Nanobody substitutions at a helical surface of human MEX3C

The site on the RNA-binding E3 ubiquitin-protein ligase MEX3C poses a problem of mixed chemistry. Glutamates, aspartate and arginines lie along a helix together with methionines and other nonpolar residues, with a strand and loops nearby. A nanobody must therefore accommodate charges of both signs next to greasy surface. All structures and binding outcomes here are computed, and none is measured.

Target sequence: MGHHHHHHMSPNLPGQTTVQVRVPYRVVGLVVGPKGATIKRIQQQTHTYIVTPSRDKEPVFEVTGMPENVDRAREEIEMHIAMRTG

Starting nanobody: QVQLVESGGGLVQAGGSLRLSCAASGRTDIITFMGWFRQAPGKEREFVAAINWSRGRTYYADSVKGRFTISRDNAKNTVYLQMNSLKPEDTAVYYCAAVNLSYDSSGNMPLIKYWGQGTQVTVSS

Here is the predicted structure of the unmutated complex.
């Protein structure tokens, strides 16, 4: 009889990857958007799961999904920063 | 390092069309995105459209989707904004922008933008 201990959830399914997208600290709120609307839209449009950095940690978004989807999500984050005034 | 020259602005009646051009010169190899912003009198400069320089993916503000089309001509280092079904609300100075996105050795993303001088678009009713 085996025991299974689940101390952490594993979000990566076969073929999925997790990429870190670092942004300047001052724009974390811009990327998240009002009530999280911007980051939620990016998740839905790219079919990715995105973990928003907490205020007391490095300004890094963790993006999980199929490689092509993760690339699109990174570009969406970068484009949002680049084309909005800061 | 990057110089941008806009052209194609002018006066047009509502419902009409204009095509803006933005020619890039200098270190065009560093450009990540090119795009258009606009600024109406008394308002803040707002995003209109952008294109990923190497991959060609396009992005639009909600207010212009379906009416404006951004495109590029790599041989001429030029982006275009085709503006159809123009409305008086589109009246503004249109600015071309080029963006270099890079990460420094500390992992920070210094954002460098280059701006053109702007071209006036006036849409009369």
């Amino acid at each position: 009889m085996g025991h299974h201990h689940h101390h952490h959830m594993s979000p990566n399914l076969p073929g999925q990857t997790t990429v870190q997208v670092r942004v300047p600290y001052r724009v974390v709120g811009l990327v998240v958007g009002p009530k999280g609307a911007t980051i939620k839209r990016i998740q839905q449009q790219t079919h990715t799961y995105i973990v928003t950095p907490s205020r007391d940690k490095e300004p890094v978004f963790e993006v999980t999904g199929m490689p092509e989807n993760v690339d699109r999500a990174r570009e969406e984050i970068e484009m949002h920063i680049a084309m909005r005034t800061g | 390092q990057v110089q941008l020259v806009e052209s194609g602005g002018g006066l047009v009646q509502a419902g009409g069309s204009l095509r803006l051009s933005c020619a890039a010169s200098g270190r065009t190899d560093i450009i990540t995105f090119m795009g258009w912003f606009r600024q109406a009198p008394g308002k803040e400069r707002e995003f209109v459209a952008a294109i990923n320089w190497s991959r060609g993916r396009t992005y639009y503000a909600d207010s212009v989707k379906g009416r404006f089309t951004i495109s590029r001509d790599n041989a001429k280092n030029t982006v275009y904004l085709q503006m159809n079904s123009l409305k008086p609300e589109d009246t503004a100075v249109y600015y071309c922008a080029a963006v270099n996105l890079s990460y420094d050795s500390s992992g920070n993303m210094p954002l460098i933008k280059y701006w053109g001088q702007g071209t006036q678009v006036t849409v009369s009713s």

Numbering is sequential along each chain and follows no antibody scheme. Substitutions are always in the binder, and each mutant is compared with its parent, the best design up to that point.

Mutant 1. A50V, R57Y and Y59F alter CDR2. In the parent, A50 touches target M83, R57 forms a salt bridge with target E75 close to target R72, and Y59 hydrogen-bonds to E75 and rests against target M79. Predicted affinity is compromised, and the parent stays. V50 shifts to M79, Y57 lies against target D71 and E75, and F59 keeps only M79. Losing two polar links to E75 is a plausible cause, though the substitutions cannot be judged separately.

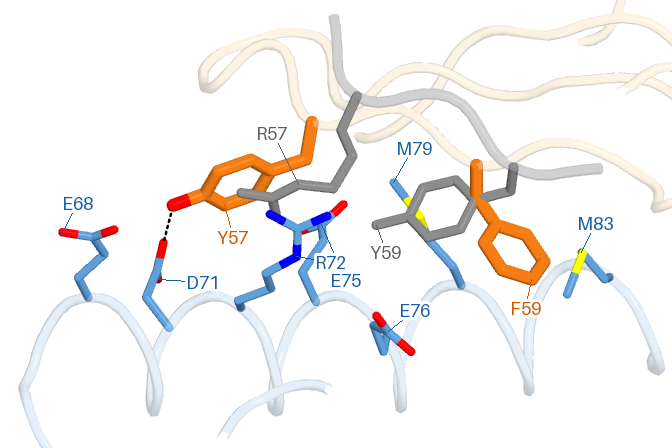
R57Y and Y59F near target R72, E75 and M79, with old side chains gray, new ones orange and target residues blue. Dashes in these pictures mark polar contacts in a single prediction; the description keeps to bonds found in a majority of the models.

Mutant 2. L111I changes a CDR3 leucine that contacts target A82. Versus the parent, this mutant is predicted to be the stronger binder, and I111 is carried forward. The isoleucine meets target I81 and T85 instead. Size and hydrophobicity are conserved, so branching nearer the backbone probably suits the shape of the helix end.

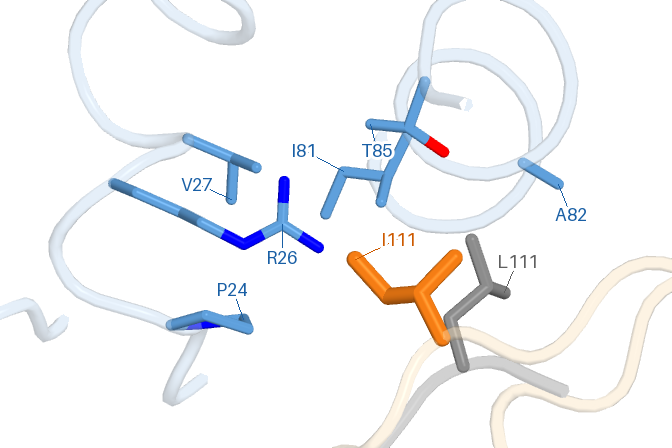
L111I among target P24, I81, A82 and T85.

Mutant 3. F33D, Y59M and K113S span all three CDRs. F33 covers target E75, E78 and M79, Y59 hydrogen-bonds to E75, and K113 hydrogen-bonds to the backbone of target A82 and T85. Affinity is estimated to be far lower than the parent's, and the mutant is dropped. No reliable bound arrangement emerges, so its contacts are unknown. An aspartate facing two glutamates could be repulsive, but the other substitutions also remove hydrogen-bonding groups and may share the cost.

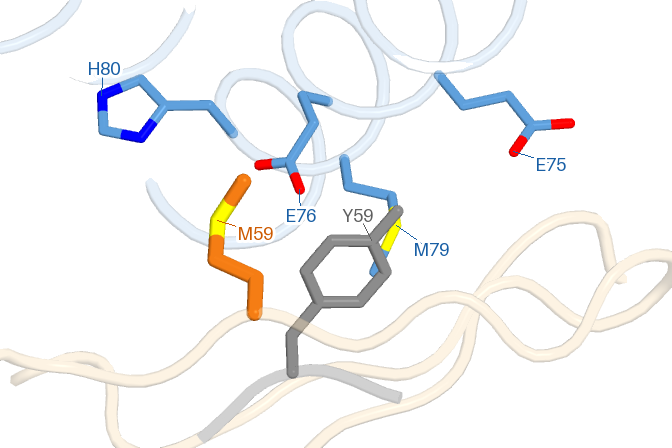
Y59M beside target E75, E76 and M79.

Mutant 4. R57A truncates the CDR2 arginine that pairs with target E75 and lies against target R72. The model estimates diminished binding, so R57 stays. Alanine only grazes E75, and binder R55 takes up a salt bridge with it. The arginine's reach and charge apparently outweigh any repulsion from R72.

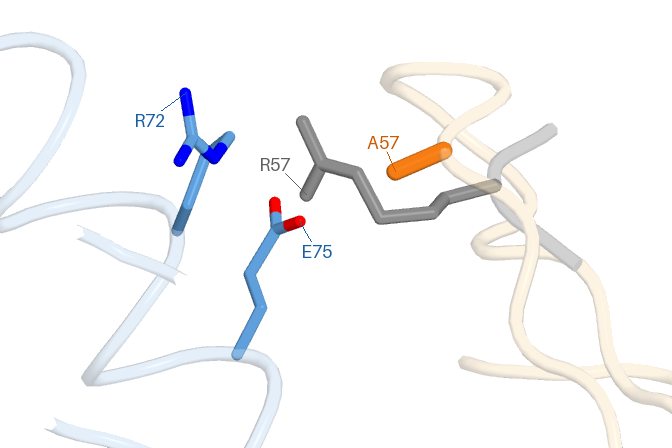
R57A with target R72 and E75.

Mutant 5. N100D places a negative charge at a CDR3 position with no persistent target contact. Predicted affinity is improved, and D100 joins the parent. The aspartate also stays clear of the target, but the backbone of binder P110 gains a hydrogen bond to target R26, and binder I111 reaches target P24. The effect is presumably indirect, perhaps through the conformation of CDR3.

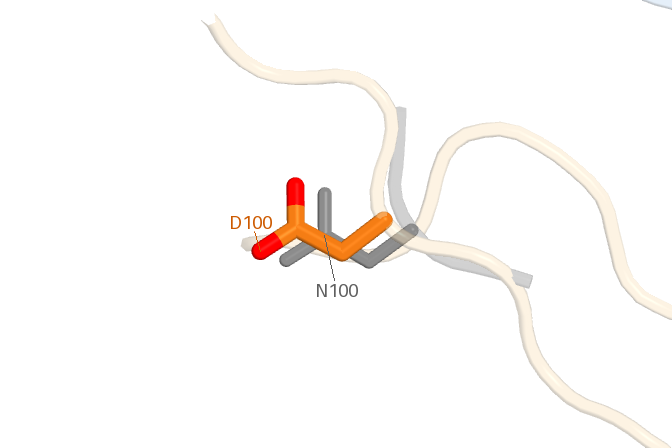
N100D, with no target residue near enough to be drawn.

Mutant 6. F33N replaces the CDR1 ring that now spans target E75, E78, M79 and A82. The mutant is expected to bind more weakly than the parent and is set aside. Asparagine retains only M79 and A82, and binder N52 loses its hydrogen bond to E75. A small amide probably cannot cover this stretch of helix as a phenyl ring does.

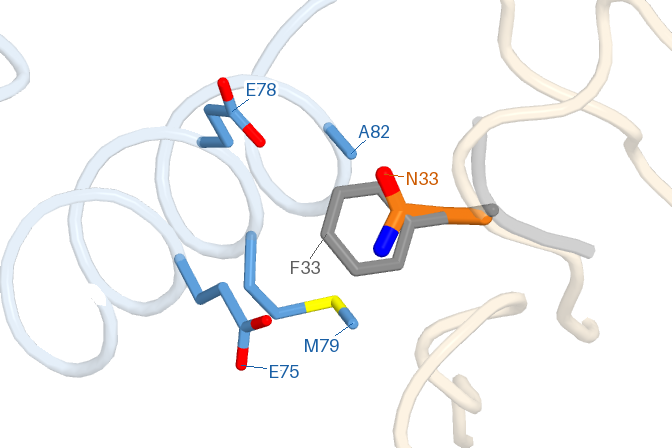
F33N facing target E75, E78, M79 and A82.

Mutant 7. Y103K changes a CDR3 tyrosine that lies along target R22 and hydrogen-bonds to its backbone. Estimated affinity falls below the parent's, so Y103 remains. Lysine finds no lasting partner, and binder I111 loses target P24. A flexible cation is likely a poor substitute for a ring beside an arginine.

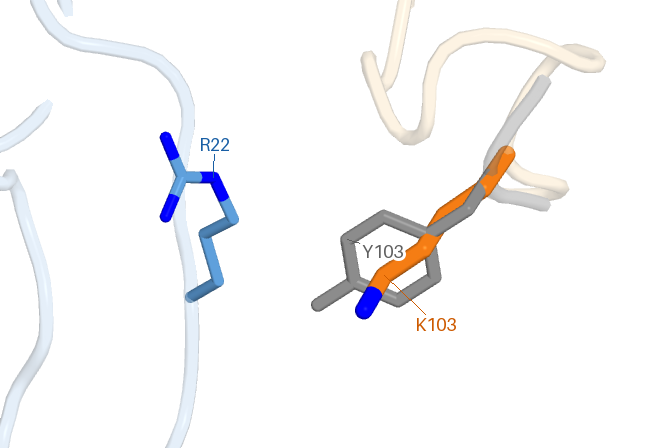
Y103K near target R22.

Mutant 8. I111L restores the starting leucine where isoleucine now touches target P24, I81 and T85. The model estimates that this reduces binding, and I111 is kept. Leucine holds I81 and T85 but misses P24, and the hydrogen bond from binder P110 to target R26 disappears. Together with mutant 2, this suggests that side-chain shape matters here beyond hydrophobicity alone.

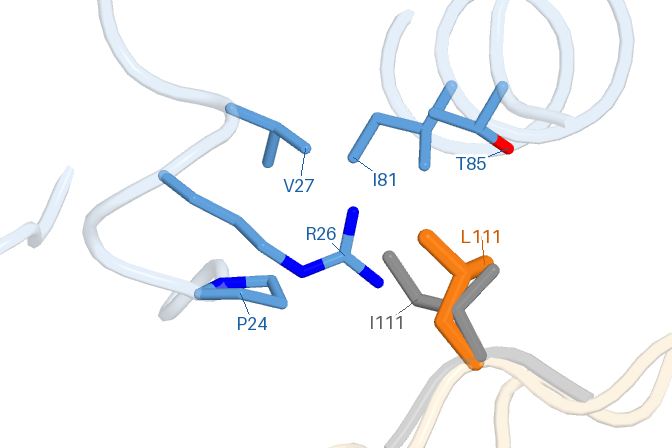
I111L among target P24, R26, I81 and T85.

Mutant 9. P110I replaces the CDR3 proline whose backbone hydrogen-bonds to target R26. Predicted affinity is essentially unaltered, and the parent is retained. Isoleucine makes no stable contact, while binder Y103 trades its hydrogen bond to the target R22 backbone for one to target E78. The R26 bond seems dispensable, or else the rearrangement compensates for it.

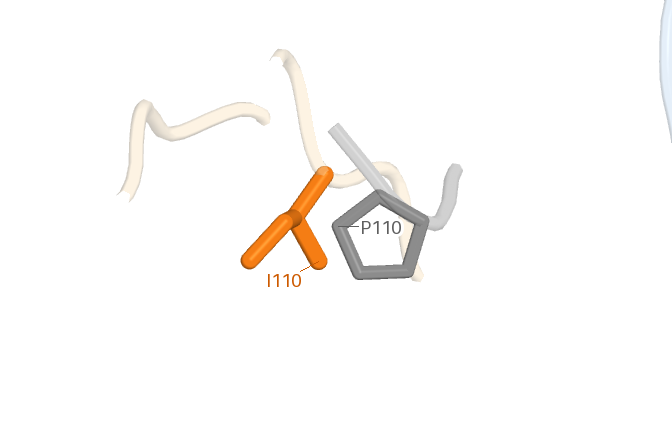
P110I, with no target residue within drawing range.

Mutant 10. K113R exchanges the CDR3 lysine that hydrogen-bonds to the backbone of target A82 and T85. Mutant and parent are predicted to bind about equally well, and K113 stays. Arginine bonds to the backbone of target I81 and A82 and touches the like-charged target R84. Either cation can probably satisfy the carbonyls exposed at the helix end.

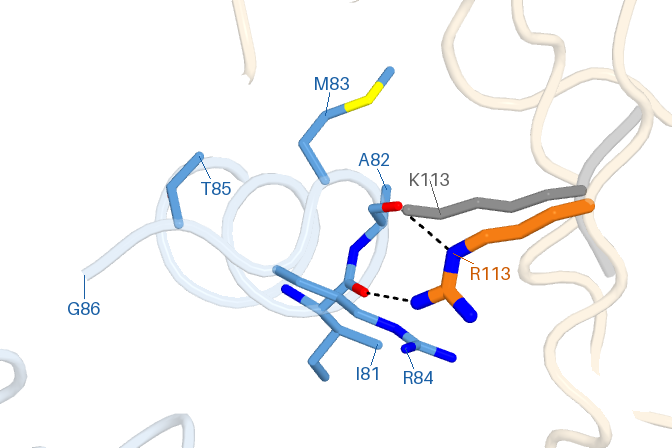
K113R beside target I81, A82, R84 and T85.

Mutant 11. Y103E puts an acid in place of the tyrosine that contacts the side chain and backbone of target R22. Affinity is estimated to be lower than the parent's, and the substitution is discarded. Glutamate hardly reaches R22 and forms no salt bridge. Since both charges fare worse here, the tyrosine's ring and reach probably matter more than charge complementarity.

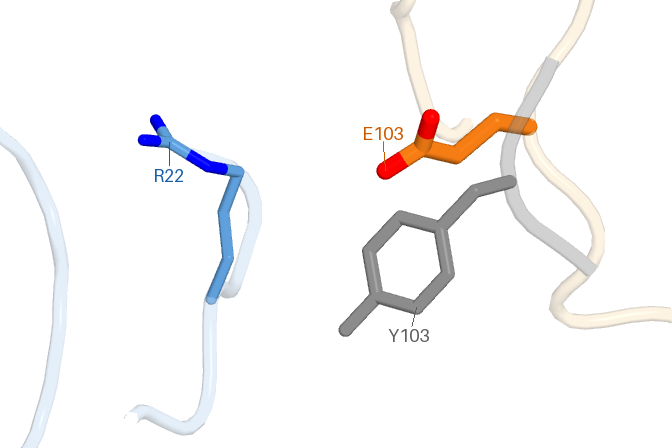
Y103E near target R22.

Mutant 12. R57E reverses the charge of the residue that bridges to target E75 next to target R72. The model estimates weakened binding, so R57 is again retained. Glutamate makes only marginal contact with E75 and does not pair with R72. As with alanine, the lost salt bridge is a likely cause, suggesting that this spot behaves as acidic despite the nearby arginine.

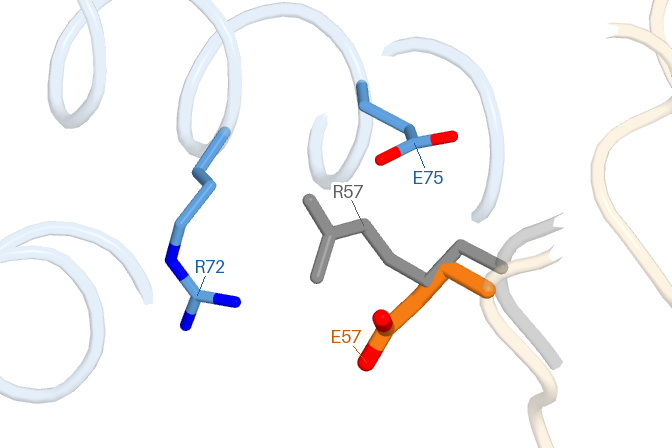
R57E with target R72 and E75.

Mutant 13. L101T shortens a CDR3 leucine that rests against target E78. Predicted affinity is reduced, and the parent stands. Threonine touches target A82 instead, and binder K113 loses its packing against that residue. The larger nonpolar side chain probably covers the methylene groups of E78 better.

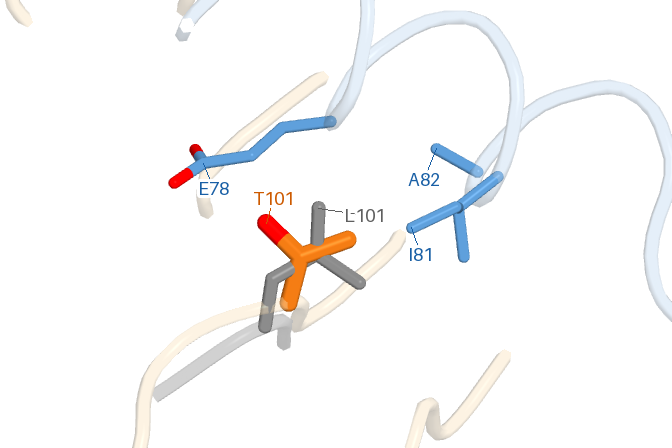
L101T near target E78, I81 and A82.

Mutant 14. L101I, P110V and I112K all fall in CDR3. L101 contacts target E78, the P110 backbone bonds to target R26, and I112 has no regular partner. The mutant is predicted to bind more strongly than the parent, and all three substitutions are carried forward. I101 keeps E78, whereas V110 and K112 make no sustained contact. Binder Y103 leaves target R22 to hydrogen-bond with E78, binder N108 settles against R22, and binder M109 forms a backbone-to-backbone hydrogen bond with R22. This reseating of the loop may explain the gain, but no single substitution can be credited.

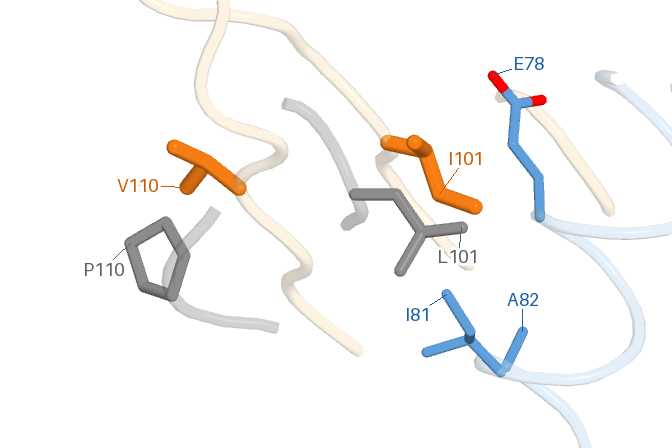
L101I and P110V, with target E78, I81 and A82.

Mutant 15. I101S puts a small hydroxyl side chain where isoleucine lies against target E78. Estimated affinity is far below the parent's, and I101 is kept. Serine does hydrogen-bond to E78, but binder F33 loses that residue and binder M109 loses target P24. As with threonine, nonpolar bulk appears to be missing, and an added hydrogen bond does not make up for it.

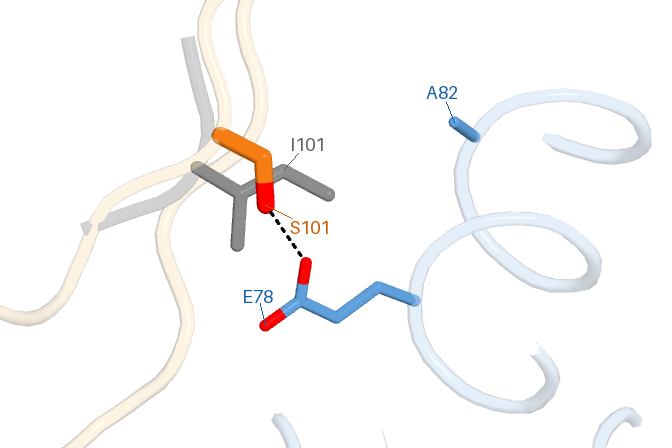
I101S beside target E78 and A82.

Mutant 16. N52R lengthens a CDR2 residue that hydrogen-bonds to target E75. The model estimates boosted binding, and R52 enters the parent. Arginine forms salt bridges with target E75 and E78, bonds to the E75 backbone and lies against target M79. Binder S54 also gains a hydrogen bond to E75, while binder F33 shifts from the glutamates toward target A82. Engaging two carboxylates probably outweighs the proximity of target R74.

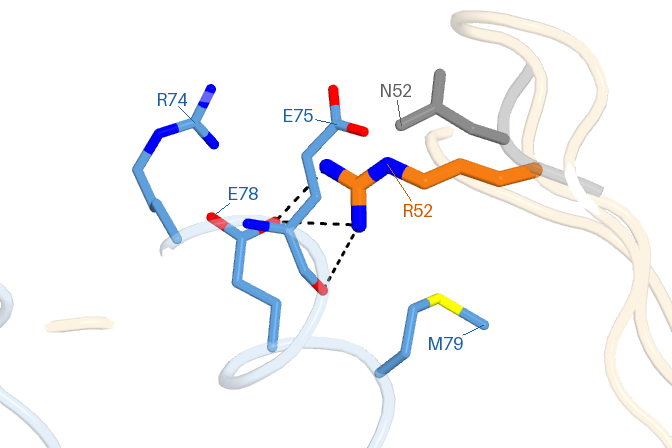
N52R among target R74, E75, E78 and M79.

Mutant 17. Y59F in CDR2 is combined with I101L and G107R in CDR3. Y59 now hydrogen-bonds to target E76 and touches target M79 and M83, I101 contacts target E78, and G107 skims target R22. Predicted affinity is compromised, and the parent is unchanged. F59 loses the hydrogen bond and M83, L101 keeps E78, and R107 still only brushes R22. The missing hydroxyl is a reasonable suspect, as in mutant 1, but Y59F is never tested alone.

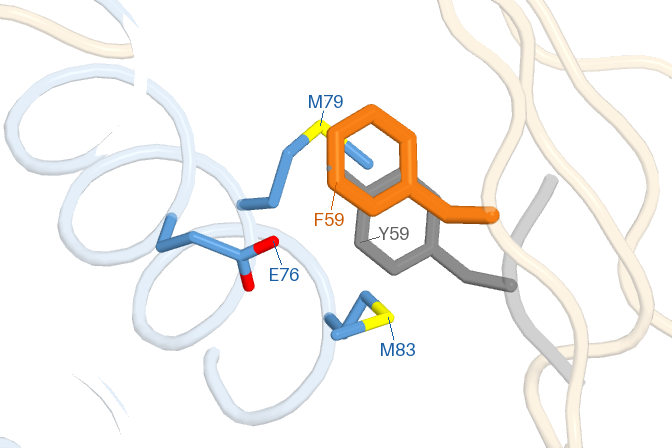
Y59F against target E76, M79 and M83.

The best design overall is mutant 16, which carries N52R, N100D, L101I, P110V, L111I and I112K. It is predicted to bind far better than the starting nanobody, and its interface is modelled with confidence.

Final sequence: QVQLVESGGGLVQAGGSLRLSCAASGRTDIITFMGWFRQAPGKEREFVAAIRWSRGRTYYADSVKGRFTISRDNAKNTVYLQMNSLKPEDTAVYYCAAVDISYDSSGNMVIKKYWGQGTQVTVSS

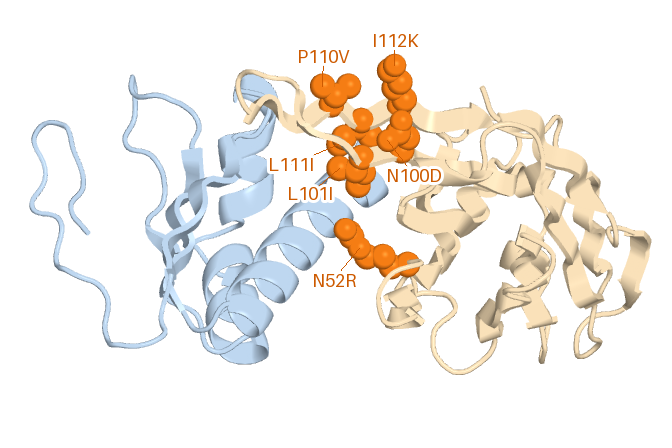
The whole final complex, with the target pale blue, the binder pale orange and side chains that differ from the start as orange spheres.

The predictions favor long cations in CDR2 facing the target's acidic helix. Binder R52 pairs with target E75 and E78, R55 with E68, D71 and E75, and R57 with E76, while the hydroxyls of S54 and Y59 add hydrogen bonds. Farther along the helix they favor nonpolar cover, with binder F33, F47 and Y59 over the patch formed by target M79, A82 and M83.

In CDR3, the predictions favor a bulky aliphatic residue at 101 and tyrosine at 103, both against target E78, and isoleucine at 111 against target I81. Binder M109 ties the target's R22 backbone and adjoining loop to the helix, and lysine or arginine at 113 suits the helix end. Aspartate at 100 helps without touching the target, and position 110 tolerates change. The substitutions to avoid are small polar residues at 33 or 101, alanine or glutamate at 57, lysine or glutamate at 103, and leucine at 111.